The target is the biotin carboxyl carrier protein of acetyl-CoA carboxylase from Pediococcus.

Target sequence: MEEIDLDKLLTKLDQSSFTSFEIHDGDFNLKVKKEAVAVSQPVMQNNPPVAEAAPSVPESEPLAEIKAPFVGVVYFAPAEGEDPYIQEGSTVKKGDTVALIEAMKMFNEVHSPIEGEVVEILVDNGSMVEYDQPIARIREK

Starting minibinder sequence: GLLLRWEMDVDFRDDDGERFARIFEFVVVLDPRLSMRENQRIVFREYRRVKREMRREFRKAAGRRARRIQRFVERVLTVIAMAAMREVVRLNQ

Folding the sequences together gives this model.
Amino acid sequence: MEEIDLDKLLTKLDQSSFTSFEIHDGDFNLKVKKEAVAVSQPVMQNNPPVAEAAPSVPESEPLAEIKAPFVGVVYFAPAEGEDPYIQEGSTVKKGDTVALIEAMKMFNEVHSPIEGEVVEILVDNGSMVEYDQPIARIREK
Amino acid sequence: GLLLRWEMDVDFRDDDGERFARIFEFVVVLDPRLSMRENQRIVFREYRRVKREMRREFRKAAGRRARRIQRFVERVLTVIAMAAMREVVRLNQ
């Protein structure tokens, strides 16, 4: 699969005006088709009332969480192929950059609110995160 | 509301020569009467559902090529989900 075609595909998919796209690479075929239609819908269809997500995770250690400040795509390195800002076991200081979140074609730094050790990375690099979603756990020092 | 539907038709042969042919659909119905956060949650839930389905289906395909294609298709899903999030912003002002 060619790397250049990936970037072009992602750029076209990011544009709101496309209706379909195809890529062919040997015996790999990908077809993407978009449809947007105004509809009258029942108020309640694909979302049962989600009780407030109060995830009381009774972990034995008092860990702080770094949370996504807005919806976007999280990256733990400044660029593809670069060393990550953090990994499990890293030591961070208050204000250190720990991730980027891409939203609206802009990158915004996520900073550690405290000094400590990164215990766990909770999300995959390049995945979408929602507002206030924990992305890492830190043991405060 | 606004129905947004993306269809991803993935077709390749894995390292064992077995054909992998799957259609993944990302479908949300956004409602301007809901808050922006409620509509964003709808999009995020569909993103997670499709991602789980992709992971489940791609495990059935063998080899390094299948893993490479899987990463690409998951990136396409992420771009689709972010496009849907932009429509939420437009819908809710």

All structures and outcomes described here are computed predictions, and none has been measured in an experiment.

What happens when the starting binder takes D31S/R33D/R37I/V76F?

It comes out behind in the prediction, so the starting design stays. On binder helix 2, V76 rests against target L13, while the larger F76 also reaches target L6, L10, F21, I23 and L30. On helix 1, R37I gives up packing against target Y131, and the two loop mutations remove only faint contacts. The ring may crowd its site, or the losses may outweigh it.

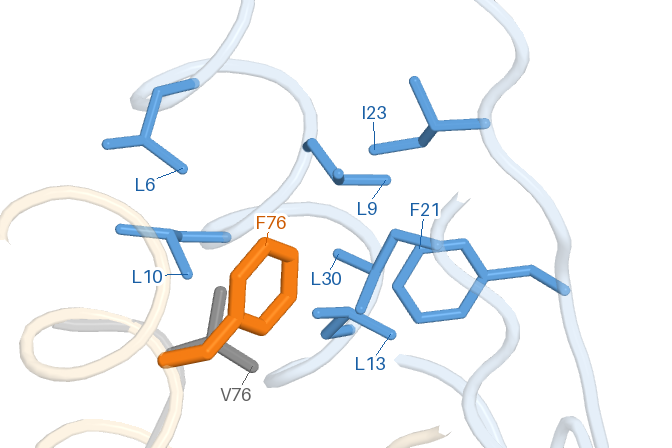
V76F is shown among target L6, L10, L13, F21, I23 and L30, with the old side chain gray, the new one orange and target residues blue. Dashes in these pictures mark polar contacts in a single prediction; the description keeps to bonds found in a majority of the models.

How does W6F/R41H/F44M compare with the start?

Predicted binding is improved, making this the best design so far. On binder helix 1, R41 has no stable partner, whereas H41 hydrogen-bonds to target E130 and the backbone of A51. Binder R48 also gains a salt bridge to target E130. M44 keeps the packing against target M128, V129 and E130, and F6 on strand 1 trades target F18 and V32 for L13. The new polar contacts plausibly help, though no mutation is tested alone.

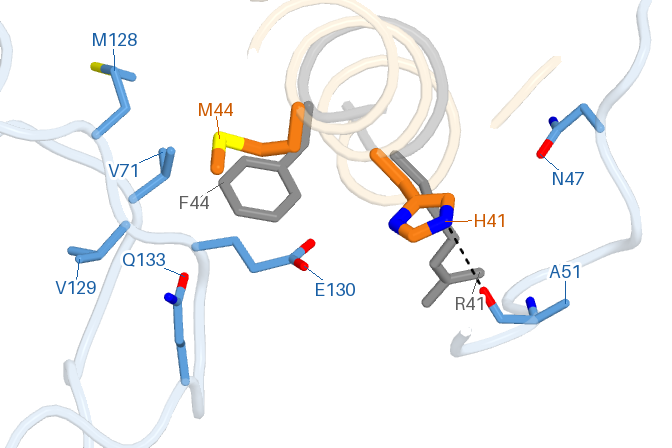
F44M and R41H are shown with target A51, M128, V129, E130 and Q133.

What does E38Q/F72K/R86P do to that design?

The calculation disfavors it, and it is dropped. Binder F72 lies against target M1, I23 and F28, but the charged K72 keeps only M1. P86 loses the arginine's salt bridge to target D14 and its packing against L10 and M104, and proline may also distort helix 2. Q38 merely brushes target V50, probably too little to compensate.

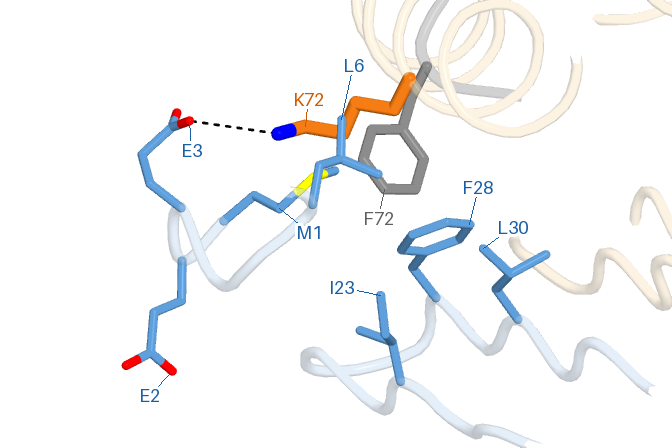
F72K is shown near target M1, I23 and F28.

How does L3E/F12E/V29I/R90W fare?

It underperforms in silico and is set aside. Binder E3 retains the backbone hydrogen bond to target V37, I29 still meets target V43, and W90 finds no lasting partner. E12 stays against target F28, but binder R65 loses its salt bridge to target D27. A carboxylate may be a poor replacement for a ring beside these aromatic and acidic target residues.

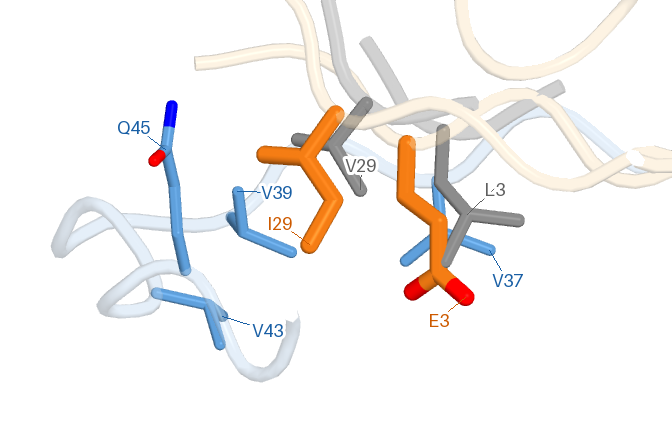
L3E and V29I are shown with target V37, V39, V43 and Q45.

What follows from L2N/E38M/H41N/R65Y?

Predicted binding is reduced, so the best design so far stands. Binder N2 loses the leucine's packing against target A36, and N41 makes neither of the histidine's hydrogen bonds. Y65 exchanges the salt bridge to target D27 for glancing contacts, while position 38 remains unengaged. With three attachments weakened together, any of them could account for the result.

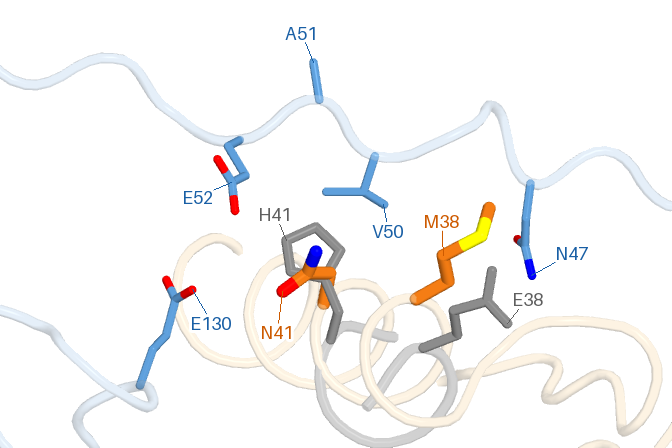
H41N and E38M are shown near target V50, A51 and E130.

Where does Y47I/K51R/T78L leave the binder?

It falls far behind in the prediction and is discarded. Beforehand, binder Y47 lies against target M128 and hydrogen-bonds to its backbone, K51 pairs with target D124, and T78 contacts target V73, M128 and the backbone of G126. The variant cannot be placed reliably, so its contacts are unknown. Losing the tyrosine hydroxyl or adding bulk at 78 might upset the fit around target M128.

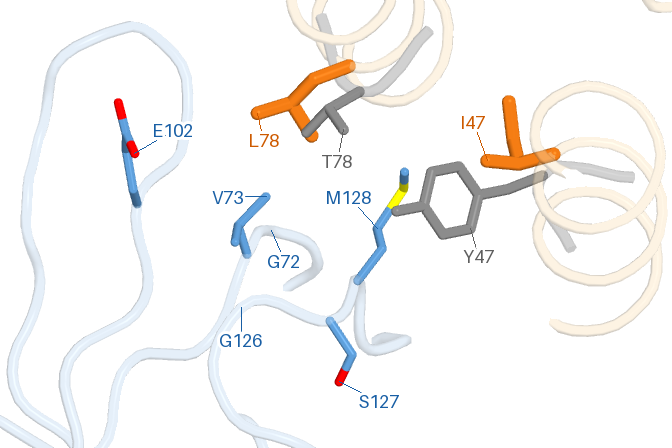
T78L and Y47I are shown with target V73, G126 and M128.

What is the effect of D11H/F72W/I80W?

This step is strongly disfavored by the calculation and is not kept. Binder H11 preserves the backbone bond to target N29. W72 touches target M1 and L6 but lets go of I23 and F28, while W80 settles against target V32. Binder F6, R75 and V76 each lose a contact with the target's helix, suggesting that two bulky indoles disturb the surrounding packing.

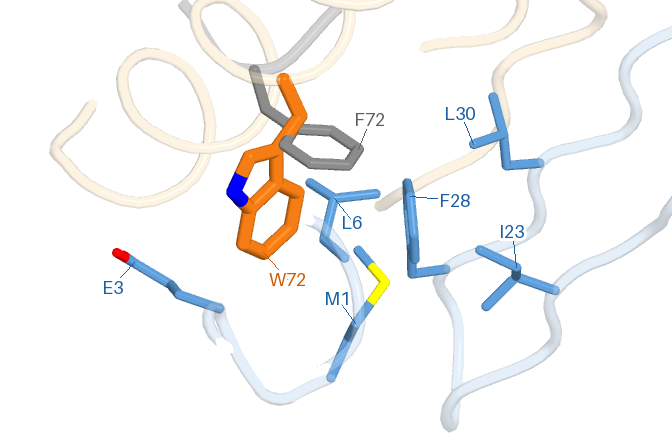
F72W is shown among target M1, L6, I23 and F28.

How does the calculation treat G1S/I42L/T78V?

It favors the variant, which becomes the best design so far. Binder V78 keeps the threonine's packing against target V73 and M128 but gives up its hydrogen bond to the backbone of G126. A nonpolar group of the same shape may suit this hydrophobic patch. S1 retains the backbone bond to target V39, and L42 has no settled contact. Binder L2, Q40 and R75 also gain contacts, so the credit cannot be assigned to one mutation.

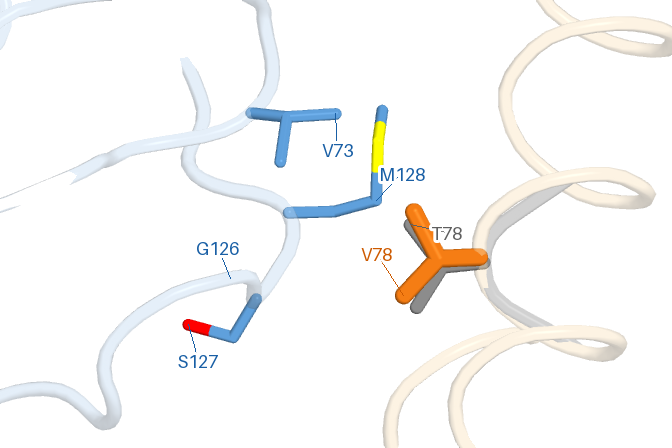
T78V is shown beside target V73, G126, S127 and M128.

What comes of D9Y/F12T/V78Q?

Predicted binding is sharply reduced, and the step is dropped. Binder Q78 restores a hydrogen bond to the backbone of target G126 but leaves V73 and M128, and binder H41 and Y47 lose their hydrogen bonds. Y9 keeps its backbone pairing with target K31, while T12 stays on target F28 and adds a bond to the backbone of D27. The new hydrogen bonds apparently do not repay the lost contacts.

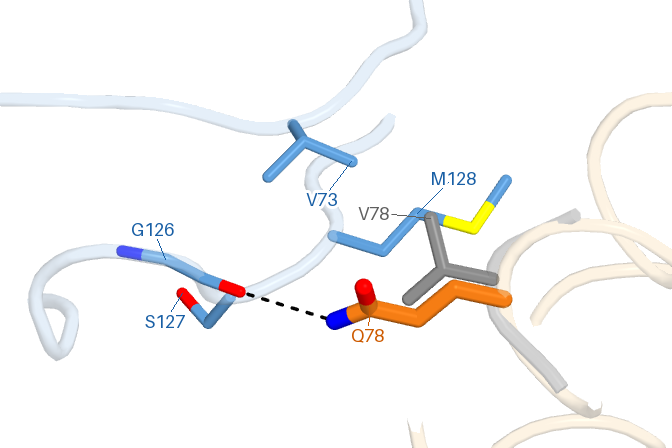
V78Q is shown with target V73, G126, S127 and M128.

How does the binder respond to E7P/D11I/K51E?

It underperforms by a wide margin in silico, so nothing is kept. P7 loses the salt bridge to target K33, although P7 and I11 both retain backbone bonds. E51 puts a negative charge where lysine paired with target D124, and that contact disappears. Charge repulsion and the strain of a proline within strand 1 are both plausible causes.

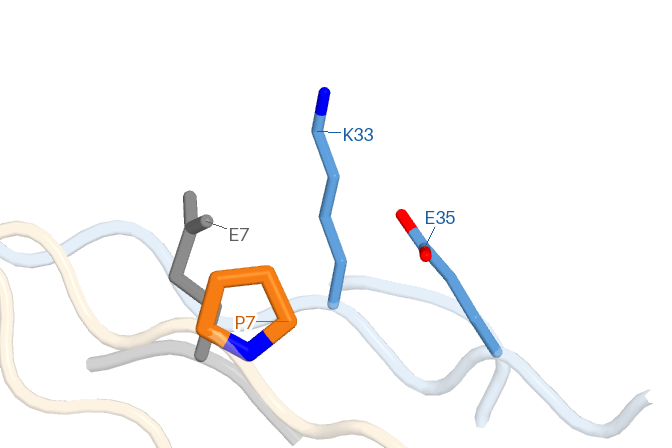
E7P is shown next to target K33 and E35.

What does M44R/V78L/A83Q change?

The variant comes out far behind in the prediction and is rejected. The binder shifts on the target: R44 leaves target M128, V129 and E130 for M104, and L78 leaves target V73 and M128 for M106. Where A83 touched target L13, Q83 reaches target F18 and the backbone of S16. These larger side chains seem not to fit the earlier arrangement.

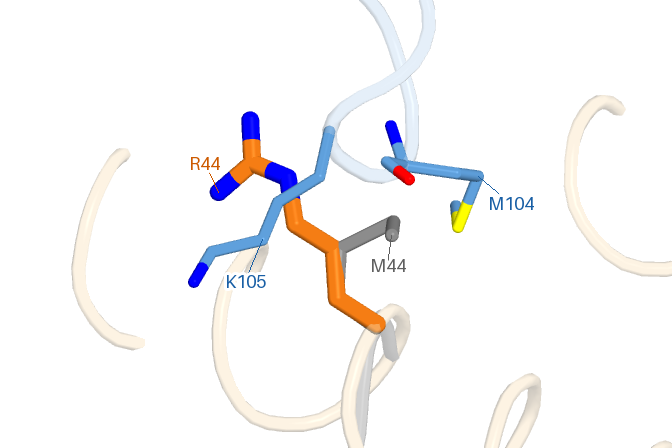
M44R is shown with target M104 and K105, with the old binder laid onto the new pose.

What is the outcome of V10L/R45K/R68Q?

Predicted binding is essentially unchanged, and the best design so far remains. On binder strand 1, L10 turns light contact with target F28 and L30 into steady packing. K45 loses marginal contacts with target N46 and N47, as Q68 does with target M1. The effects may all be small, or they may cancel.

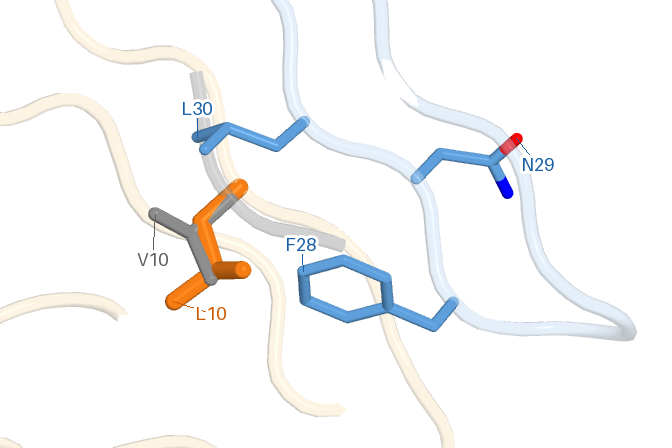
V10L is shown alongside target F28, N29 and L30.

How does L4V/R45W/A81V perform?

It is disfavored by the calculation and left behind. The shorter binder V4 only grazes target A36, where leucine packed steadily. W45 finds no stable partner, and V81 meets target M128 as alanine did. Binder R75 also loses its salt bridge to target E3. Looser strand packing may contribute, but the contacts single out no cause.

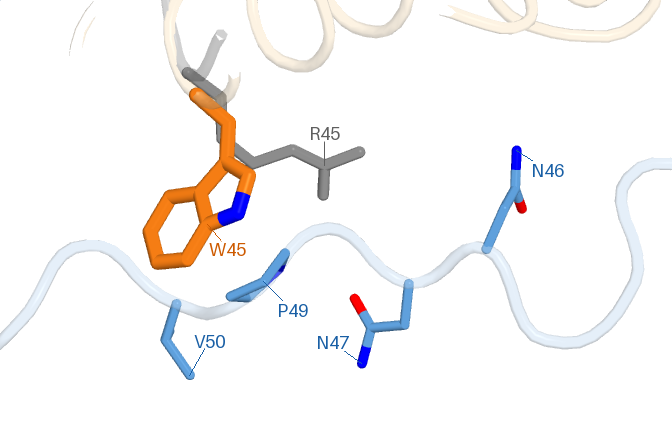
R45W is shown near target N46, N47, P49 and V50.

What happens with S1G/M36R/H41R?

The design underperforms in silico, so S1, M36 and H41 stay. Either residue at binder position 1 makes the backbone bond to target V39, and neither at 36 engages the target. The clearest difference is that R41 loses the histidine's hydrogen bond to target E130. Along with the earlier steps at 41, this suggests that histidine suits the site.

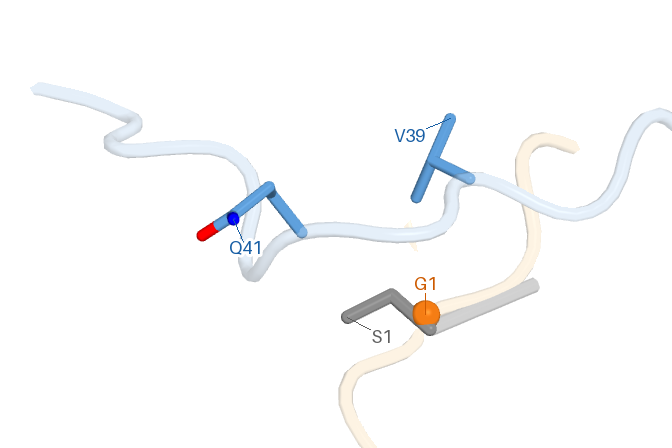
S1G is shown with target V39 and Q41.

Where does L3F/R37Q/I69T/F72H land?

It lands far behind in the prediction and is not adopted. Binder F72 spans target M1, L6, I23 and F28, whereas the smaller, more polar H72 holds only L6. Q37 loses target Y131, while F3 keeps its backbone bond and T69 still meets target F28. Thinner hydrophobic packing around binder position 72 is a likely contributor.

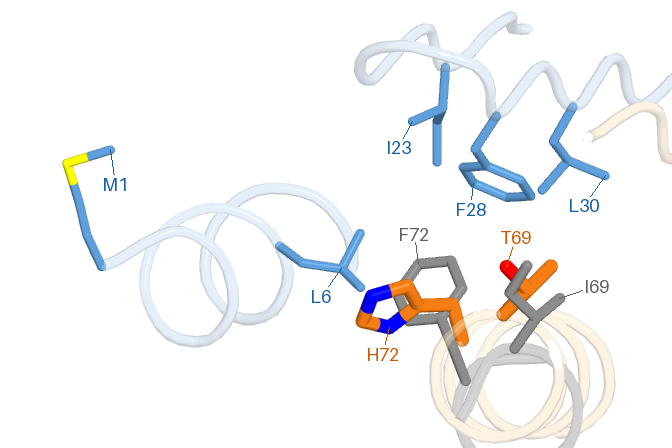
F72H and I69T are shown among target M1, L6, I23, F28 and L30.

What does R75K/V79D/R86N do along helix 2?

It leaves predicted binding about level and is not carried forward. Binder K75 preserves the salt bridge to target E3, and N86 replaces the salt bridge to target D14 with a hydrogen bond. D79 still touches target L6 and L10, though no longer L9. The contacts do not explain why a charge is tolerated among these leucines.

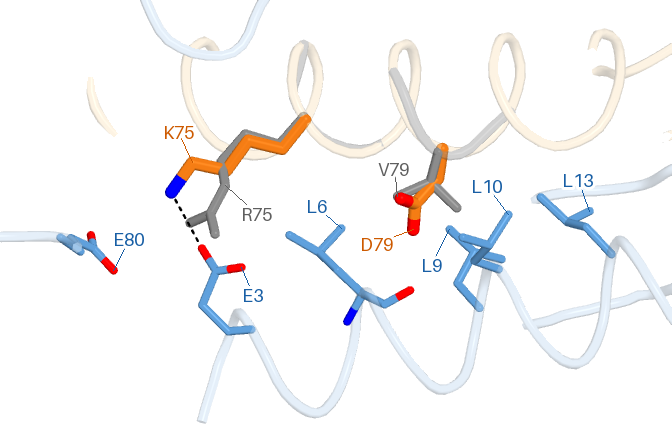
V79D and R75K are shown with target E3, L6, L9 and L10.

How does R5Y/F72W/A83H turn out?

The calculation strongly disfavors it, and it is discarded. Binder Y5 keeps the backbone bond to target E35 but cannot form the salt bridge. W72 again loses target I23. H83 replaces alanine's packing against target L13 with a bond to its backbone and contacts with target D14 and F18. Extra bulk on this face of helix 2 may spoil the fit.

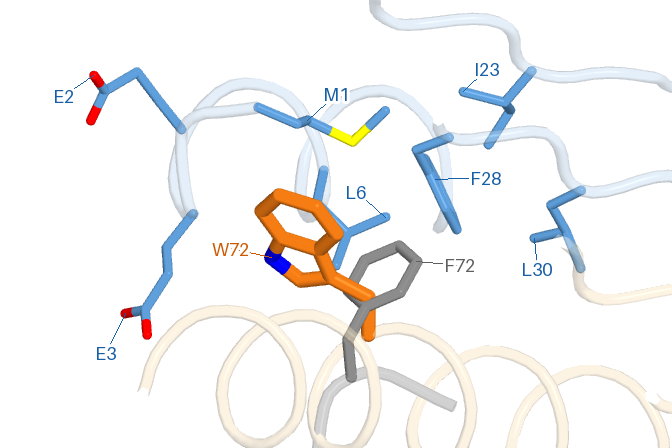
F72W is shown near target M1, L6, I23 and F28.

What results from S1T/R75L/R86L?

Predicted binding is greatly reduced, and the best design so far holds. No dependable placement emerges, so the new contacts cannot be read. Binder R75 and R86 formed salt bridges to target E3 and D14, which leucine cannot do. Since lysine and asparagine were tolerated there, losing both polar partners seems a likelier cause than the modest change at position 1.

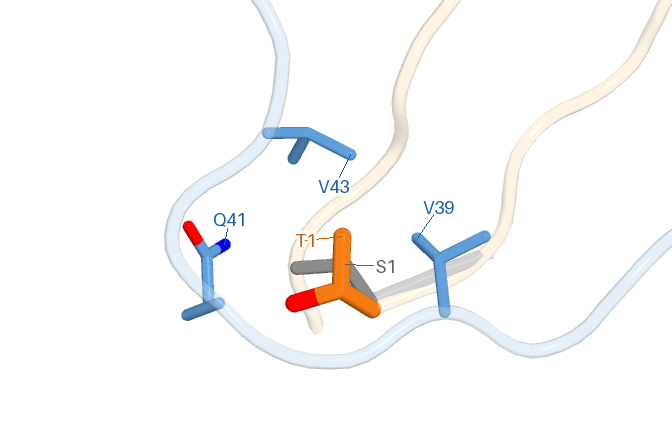
S1T is shown with target V39, Q41 and V43, with the variant laid onto the earlier design's pose.

How does E18R/M54I/M85I/V89E compare?

It outperforms the best design so far in silico and takes its place. Binder I85 keeps the methionine's contact with target V71 but not M128, E89 brushes target M104, and R18 and I54 have no stable target partner. Elsewhere, binder R33, M44 and F72 gain packing against target P42, V71 and L30, respectively. The mutated residues' own contacts do not explain the gain, which may be indirect.

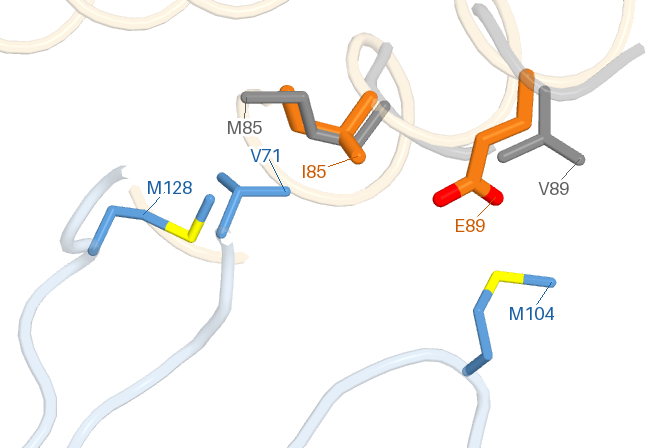
M85I and V89E are shown with target V71, M104 and M128.

Which design is best overall?

The one combining W6F/R41H/F44M, G1S/I42L/T78V and E18R/M54I/M85I/V89E comes out far ahead of the start in the prediction, with a confidently modelled interface.

Its sequence: SLLLRFEMDVDFRDDDGRRFARIFEFVVVLDPRLSMRENQHLVMREYRRVKREIRREFRKAAGRRARRIQRFVERVLVVIAMAAIREVERLNQ

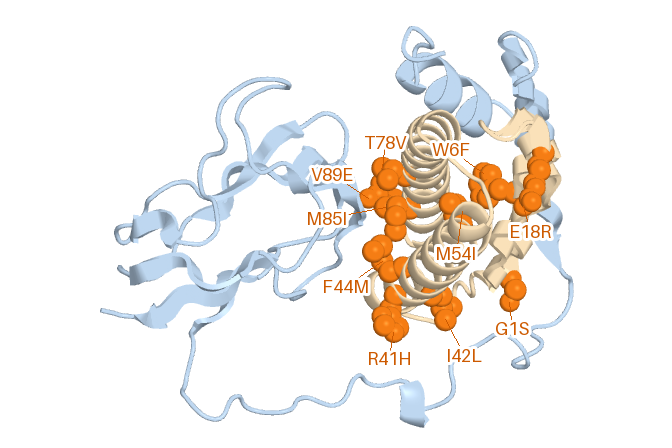
The whole final complex is shown with the target pale blue, the binder pale orange and side chains that differ from the start as orange spheres.

What does this target want from a binder?

The predictions favor a strand whose odd positions from 1 to 11 pair through the backbone with the target stretch from V39 to N29, supported by two helices. On binder helix 1, they favor H41 and R48 bonding to target E130, M44 and Y47 against target M128, and positive charges at 51 and 55 facing target D124. On helix 2, they favor phenylalanine at 72 among target M1, L6, I23, F28 and L30, a compact valine at 78 against target V73 and M128, and a small alanine at 83. Binder positions 65, 75 and 86 do best with basic or hydrogen-bonding side chains near the target's acidic residues.

Because mutations always come in groups, what to avoid is inferred. Disfavored designs include those with lysine, histidine or tryptophan at binder position 72, longer side chains at 78 or 83, acids at 12 or 51, proline at 7 or 86, and leucines at both 75 and 86. An added contact is no guarantee of better predicted binding, especially when existing packing or charge pairs are lost with it.